# Mutating a nanobody against the bacterial ribonuclease VapC

Target, ribonuclease VapC: MSRIFWDTNLFIYLIEEYGELSERVVALRRRMLSRNDQLYTSALTLGEVLVKPTELGREALRREYEAAISAGAIVIPFDVDAARIYAGIRRNREIRPPDAIQLACAVRARVDLFITNDDRLSEKTIPGIQFVTSLGKSFL

Starting nanobody, numbered sequentially along the chain: QVQLQESGGGLVQAGGSLRLSCAASGSSEIFPHMTWYRQAPGKQREWVATMAMDGTTNYASSVEGRFTLSRDNAKNTVYLQMNSLKPEDTAVYYCNLFVFQGDYWGQGTQVTVSS

Predicted complex (target, then binder):
Amino acid sequence: MSRIFWDTNLFIYLIEEYGELSERVVALRRRMLSRNDQLYTSALTLGEVLVKPTELGREALRREYEAAISAGAIVIPFDVDAARIYAGIRRNREIRPPDAIQLACAVRARVDLFITNDDRLSEKTIPGIQFVTSLGKSFL
Amino acid sequence: QVQLQESGGGLVQAGGSLRLSCAASGSSEIFPHMTWYRQAPGKQREWVATMAMDGTTNYASSVEGRFTLSRDNAKNTVYLQMNSLKPEDTAVYYCNLFVFQGDYWGQGTQVTVSS
């Protein structure tokens, strides 16, 4: 039973259809449910997921995306405490601002595992997170 | 609690058609991320087709061009139209509703395609 943080693309792969990537995320979530793992993400993830339905003017779809994420995940705000953690993470200039926000929220929530589809991020060591891992490398 | 009920299976001649239905109850809205799987005797369950929340569909290569997903939000129902059926399509067909908070399955409906 673990606290597991997903970045934006994992939610997109589960909500929308991306073929094999969606199958991998579905399999991951099934394992998490069977183990009673807790799903975490940031408010930035929510904002990023809502961009597409907002641009398309699909208000009903936007509400469905928000409801699904809020019901299935604990959404961590980027608050002042996360901002202080962010500043520490950004000492490594290779970690881009959106990724640093995600990681700061994950550290703030004391998650055990951060899962991303970005292989470059998956090999970095982040103080306060035991493992940062890639969807494509970890669970196939 | 969400409950799924499949219907529309049966016996059909090769080249024929069937329309499967999956009706969801116990929720105020359809969960549009619905998937059909099938399981032939002695084989593992295989993915057939998925409709995502935005209405996007994707199909296994073995059924693409022959099977079509659609939905009726007023009835909380997803349909699988199966055309040009082959004996290899013989299986129990299961609908699956998968969302972040749960994984729901129907009991299945038998499809038998005779040569």

Every structure and outcome here is a computed prediction, and none has been measured.

## Trial 1: P32E and N96V

With P32E in CDR1 and N96V in CDR3, the modelled interface deteriorates sharply. P32 has no stable target contact, whereas N96 hydrogen-bonds to target R30. The variant cannot be docked reliably, so the added charge and the lost polar side chain both remain suspects. The starting design stays the incumbent, the best design so far.

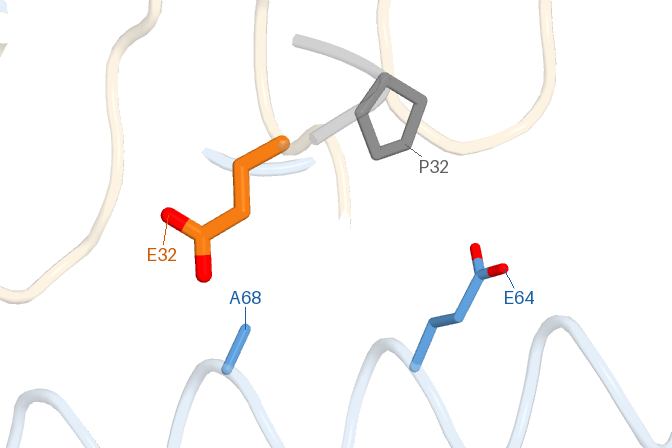
P32E, overlaid on the earlier design's pose, with target E64 and A68; close-ups show old side chains in gray, new ones in orange and target residues in blue. In every panel, a dashed line is a polar contact in that particular model; the text follows the consensus of the predictions, so the two can differ.

## Trial 2: M53I

The CDR2 mutation M53I makes the modelled interface deteriorate. M53 packs against target I15, E64, Y65 and A68 and shares a backbone hydrogen bond with I15. No dependable pose emerges with isoleucine, which is also hydrophobic but branches next to the backbone and may fit poorly here.

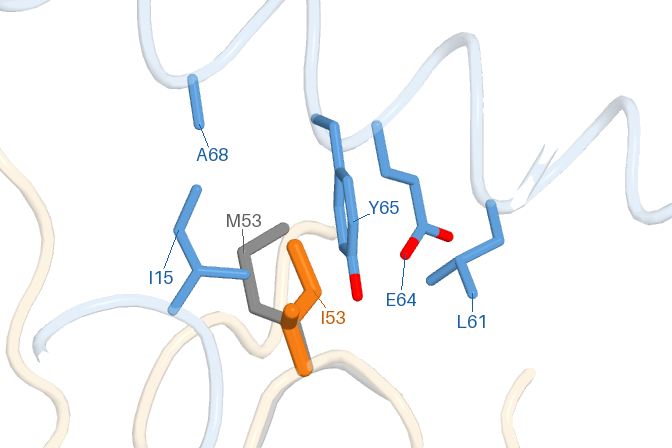
M53I with target I15, L61, E64, Y65 and A68.

## Trial 3: T50W and F100D

When T50W in CDR2 joins F100D in CDR3, the modelled interface deteriorates severely. T50 only grazes target E17, but F100 lies against a nonpolar patch of target F11, L14, I15, A68, I69 and G72. Burying aspartate there is probably costly, although the pose is uncertain and the bulky tryptophan may contribute.

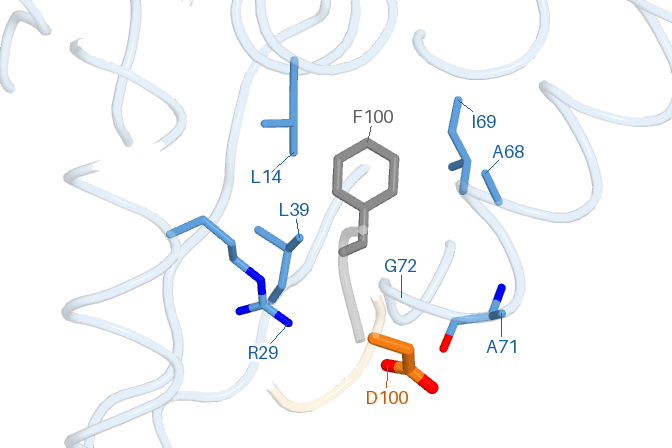
F100D, overlaid on the earlier design's pose, with target L14, R29, A68, I69 and G72.

## Trial 4: A52V and D54S

Two CDR2 mutations, A52V and D54S, improve the modelled interface. A52 packs on the target's loop residues E16 and E17, while valine reaches I15, E16 and Y18. D54 touches target L61 and sits near the like charge of E16. Serine removes that charge, packs on E16 and hydrogen-bonds to the backbone of target I15.

Binder H33, W47 and T50 also gain target Y18, as T56 and N58 lose E17. Better packing and reduced repulsion could both contribute. The double mutant becomes the incumbent.

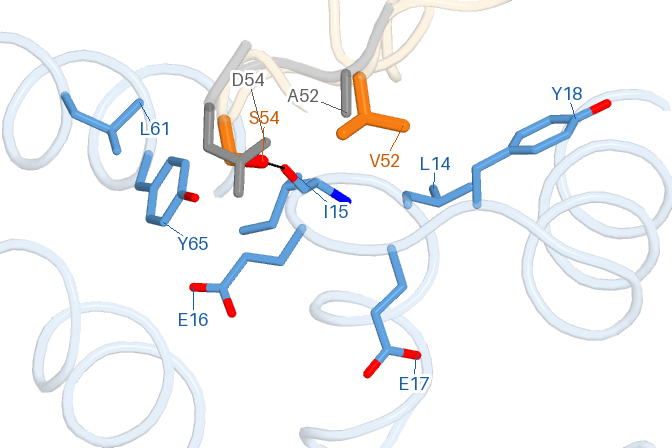
D54S and A52V with target I15, E16, E17, Y18 and L61.

## Trial 5: V52M and V99E

The mutations are V52M in CDR2 and V99E in CDR3, and the modelled interface deteriorates. Methionine keeps valine's partners and adds target E17, but binder H33 loses target Y18. E99 gives up valine's faint contact with target L33. The longer residue at 52 may disturb its neighbours, though the glutamate could equally be responsible.

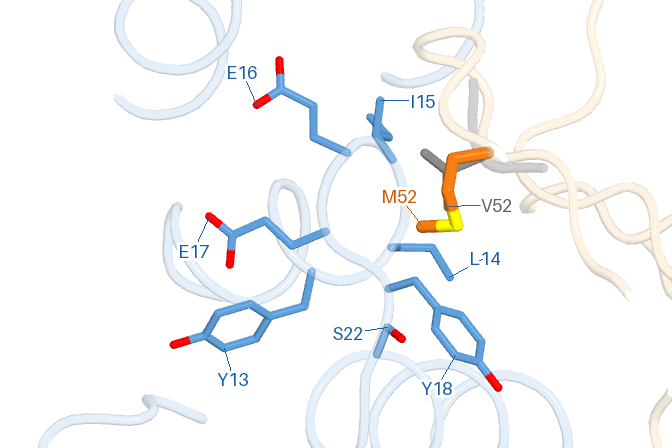
V52M with target I15, E16, E17 and Y18.

## Trial 6: P32V

With P32V alone, the modelled interface improves. The CDR1 proline merely brushes target L14 and I15, whereas valine packs against L14. Binder F100 regains target I69, while H33 loses target V26 and framework N73 loses its hydrogen bond to target E64. A better hydrophobic fit, perhaps helped by a less constrained backbone, seems to outweigh those losses. V32 enters the incumbent.

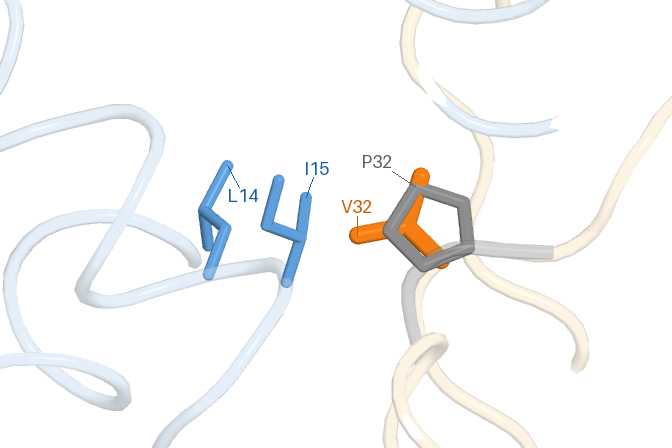
P32V with target L14 and I15.

## Trial 7: M53Y and S54M

Combining M53Y and S54M in CDR2 causes the modelled interface to deteriorate steeply. Tyrosine hydrogen-bonds to target E64 and reaches L61, but leaves I15 and A68. Methionine at 54 packs on target I15, E16, L61 and Y65. Both positions lose their backbone hydrogen bonds to I15, and framework R71 loses a salt bridge with target E64. The larger side chains probably prevent the loop from seating closely.

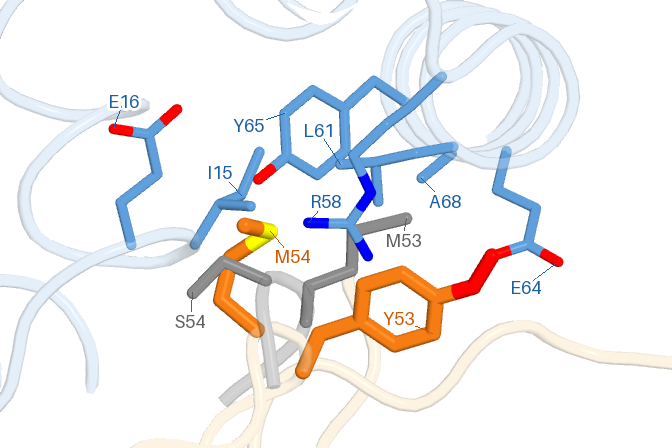
M53Y and S54M with target I15, E16, L61, E64 and Y65.

## Trial 8: M53L and F98W

M53L in CDR2 is paired with F98W in CDR3, and the modelled interface improves. Leucine retains target I15, E64 and Y65 but drops A68 and the backbone hydrogen bond. Tryptophan covers the same helical target residues as phenylalanine: L14, V26 and R29. Binder S54 gains a hydrogen bond to the backbone of target I15 and N73 one to E64, while W47 and N96 lose theirs to target Y18 and R30.

These exchanges do not clearly explain the gain, though a broader ring or a less flexible chain might help. Both mutations pass into the incumbent.

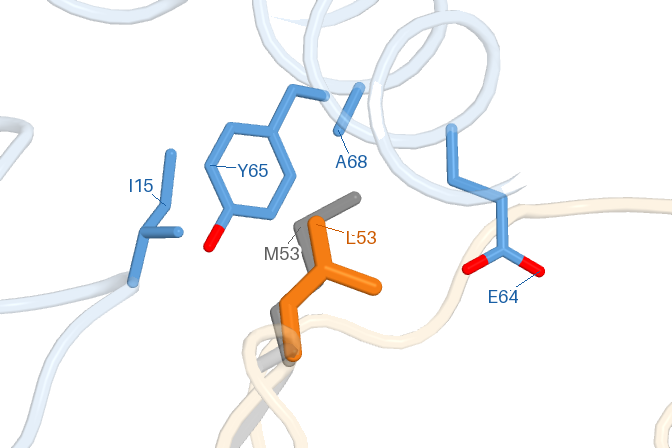
M53L with target I15, E64, Y65 and A68.

## Trial 9: H33F and T57Y

After H33F in CDR1 and T57Y in CDR2, the modelled interface deteriorates greatly. Phenylalanine keeps histidine's packing on target L14 and adds Y18 and V26, but cannot form its hydrogen bond to the L14 backbone. Binder N73 also loses target E64. Position 57 has no stable contact before or after, and the contacts leave the size of the decline unexplained.

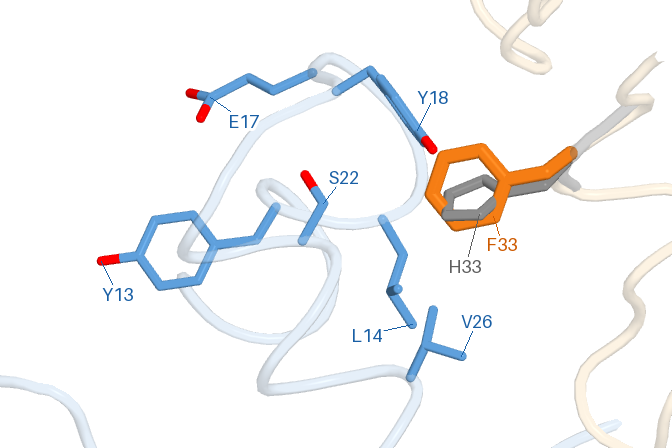
H33F with target L14, Y18 and V26.

## Trial 10: V32D and L53I

V32D in CDR1 and L53I in CDR2 together make the modelled interface deteriorate drastically. No credible pose remains. Aspartate replaces a hydrophobic partner of target L14 with a charge, and isoleucine replaces the leucine lying against target I15, E64 and Y65. Isoleucine was already unfavorable in trial 2, so the charge need not be the whole cause.

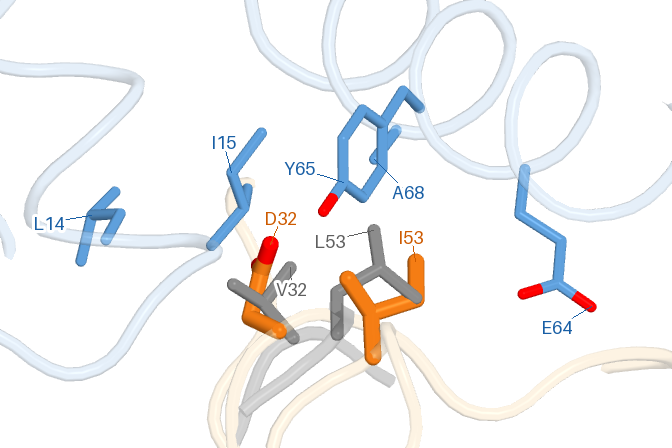
L53I and V32D with target L14, I15, E64 and Y65.

## Trial 11: V32W and L53W

The same positions now take V32W and L53W, and the modelled interface deteriorates heavily. W32 extends from target L14 to I15 and A68, while W53 trades target I15 and E64 for L61, keeping Y65. Binder I30 loses target A68, S54 loses E16, and the R71 salt bridge to E64 breaks. Two large rings seem to displace the contacts around them.

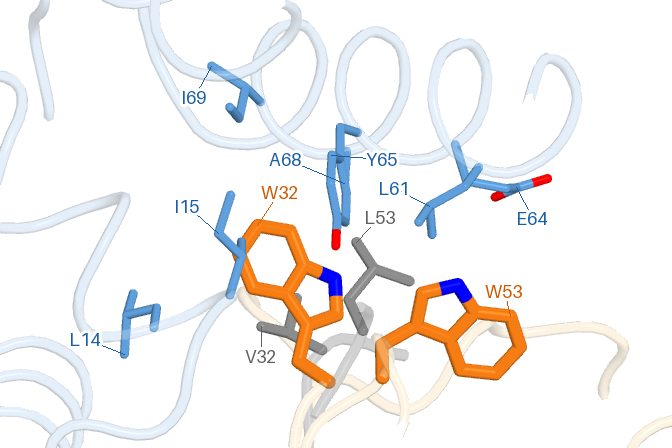
L53W and V32W with target L14, I15, L61, Y65 and A68.

## Trial 12: I30L and F100H

With I30L in CDR1 and F100H in CDR3, the modelled interface deteriorates sharply. In the incumbent, I30 rests on target E64 and A68, and F100 on target W6, F11, L14, A68 and G72. The variant's placement is unreliable. Histidine may be too polar for that patch, as aspartate seemed to be, but the effect of I30L cannot be separated.

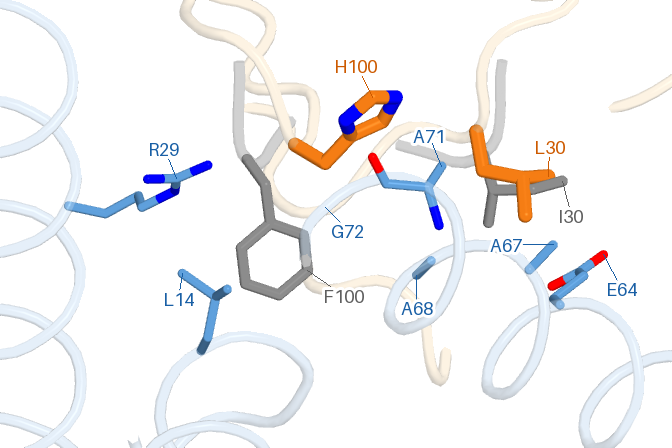
F100H and I30L with target L14, R29, E64, A68 and G72.

## Trial 13: V52A and N58S

Under V52A and N58S, both in CDR2, the modelled interface deteriorates severely. Alanine exchanges target I15 for E17, keeping E16. Serine hydrogen-bonds to and packs on E17, where asparagine has no lasting contact. This resembles the arrangement before trial 4 and suggests that valine's packing is worth more than contact with E17, although neither mutation is tested alone.

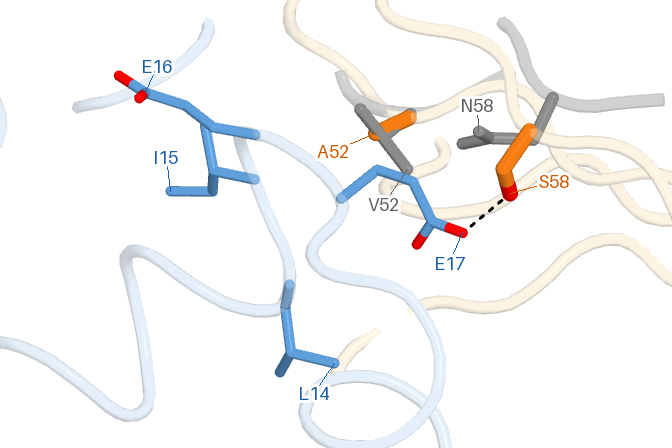
V52A and N58S with target I15, E16 and E17.

## Trial 14: H33L

The CDR1 mutation H33L leaves the modelled interface essentially unchanged. Leucine gives up the hydrogen bond to the backbone of target L14, but still packs on that residue and adds target Y18. The extra packing may compensate, so losing this bond is unlikely to explain trial 9 by itself. The incumbent keeps H33.

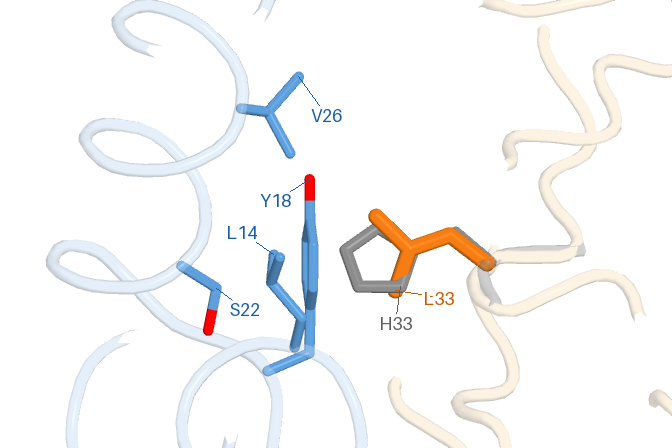
H33L with target L14, Y18 and V26.

## Trial 15: T57P and D103F

When T57P in CDR2 accompanies D103F in CDR3, the modelled interface deteriorates. D103 forms a salt bridge with target R30, which phenylalanine replaces with packing on target V26, R30 and L33. Binder W98 loses V26, and S54 loses a hydrogen bond to target I15. The missing charge pair is a plausible cause, though proline, without any stable target contact, could distort CDR2.

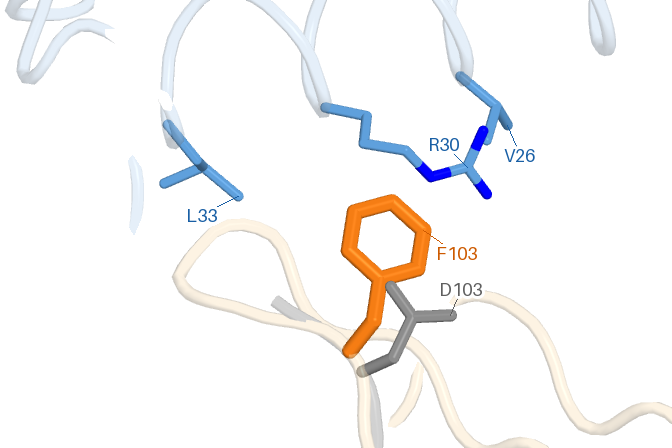
D103F with target V26, R30 and L33.

## Trial 16: I30V and F100L

With I30V in CDR1 and F100L in CDR3, the modelled interface holds roughly steady. Valine preserves the contacts with target E64 and A68. Leucine keeps target W6, G72 and the hydrogen bond from its backbone to R29, while trading F11, L14 and A68 for L39. Position 100 thus appears to need hydrophobicity more than an aromatic ring. The incumbent is retained.

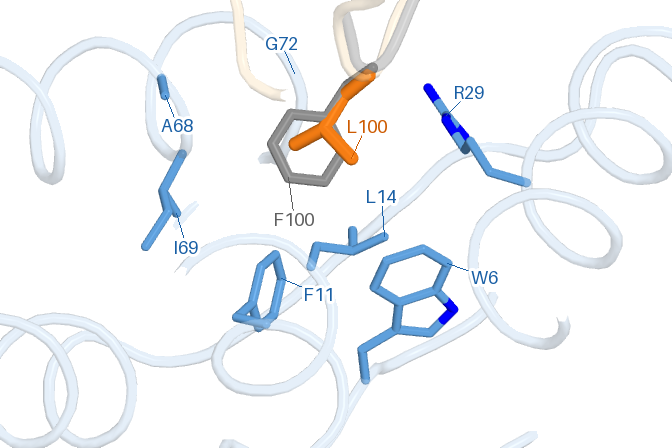
F100L with target W6, F11, L14, R29, A68 and G72.

## Trial 17: D103I

On its own, D103I in CDR3 makes the modelled interface deteriorate. Isoleucine packs against target R30 but cannot form aspartate's salt bridge. Together with trial 15, this isolated change suggests that the arginine is better met by an opposite charge than by a nonpolar surface.

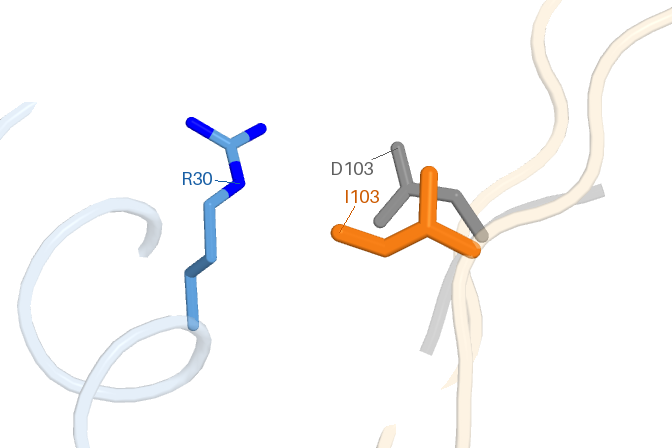
D103I with target R30.

## Trial 18: T56H and W98I

The pair is T56H in CDR2 and W98I in CDR3, and the modelled interface deteriorates greatly. Histidine reaches target E17, where threonine has no stable contact. Isoleucine only skims target V26 and R30, abandoning tryptophan's packing on L14, V26 and R29. Binder N96 regains its bond to R30, but I30 loses target E64 and S54 a bond to I15. Removing the broad ring is the likelier cause, though it is not isolated.

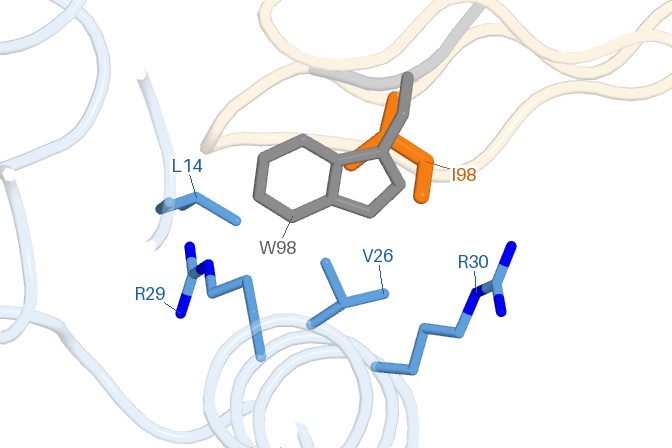
W98I with target L14, V26, R29 and R30.

## The final design and what VapC asks of a binder

The best design is the incumbent from trial 8, carrying P32V, A52V, M53L, D54S and F98W. Its modelled interface is confidently predicted and greatly improved over the start.

Final sequence: QVQLQESGGGLVQAGGSLRLSCAASGSSEIFVHMTWYRQAPGKQREWVATMVLSGTTNYASSVEGRFTLSRDNAKNTVYLQMNSLKPEDTAVYYCNLWVFQGDYWGQGTQVTVSS

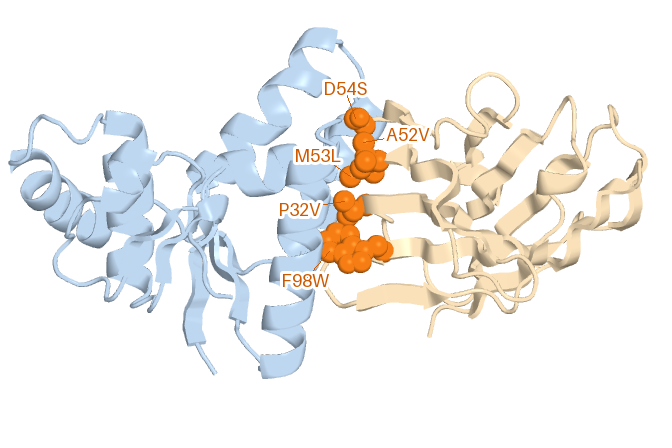
The final complex, with the target in pale blue, the binder in pale orange and side chains that differ from the start as orange spheres.

The predictions favor hydrophobic cover of target L14 and I15, supplied by valine at binder positions 32 and 52 and leucine at 53. Position 33 accepts histidine or leucine. In CDR3, they favor a broad aromatic residue at 98, against target L14, V26 and R29, and phenylalanine or leucine at 100, near target W6 and G72.

Polar contacts complete the site. The models favor a small, neutral residue at binder position 54, bonded to the backbone of target I15, and aspartate at 103, opposite target R30. Framework R71 and N73 engage target E64, though neither was mutated.

The clearest things to avoid are isoleucine at 53 and a nonpolar residue at 103. Paired mutations also argue, less directly, against acidic residues at 32 or 54, polar ones at 100, bulky ones at 32, 53 or 54, and shrinking 52 or 98. Extra contacts alone are a poor guide, since several variants gain them while their predicted binding weakens.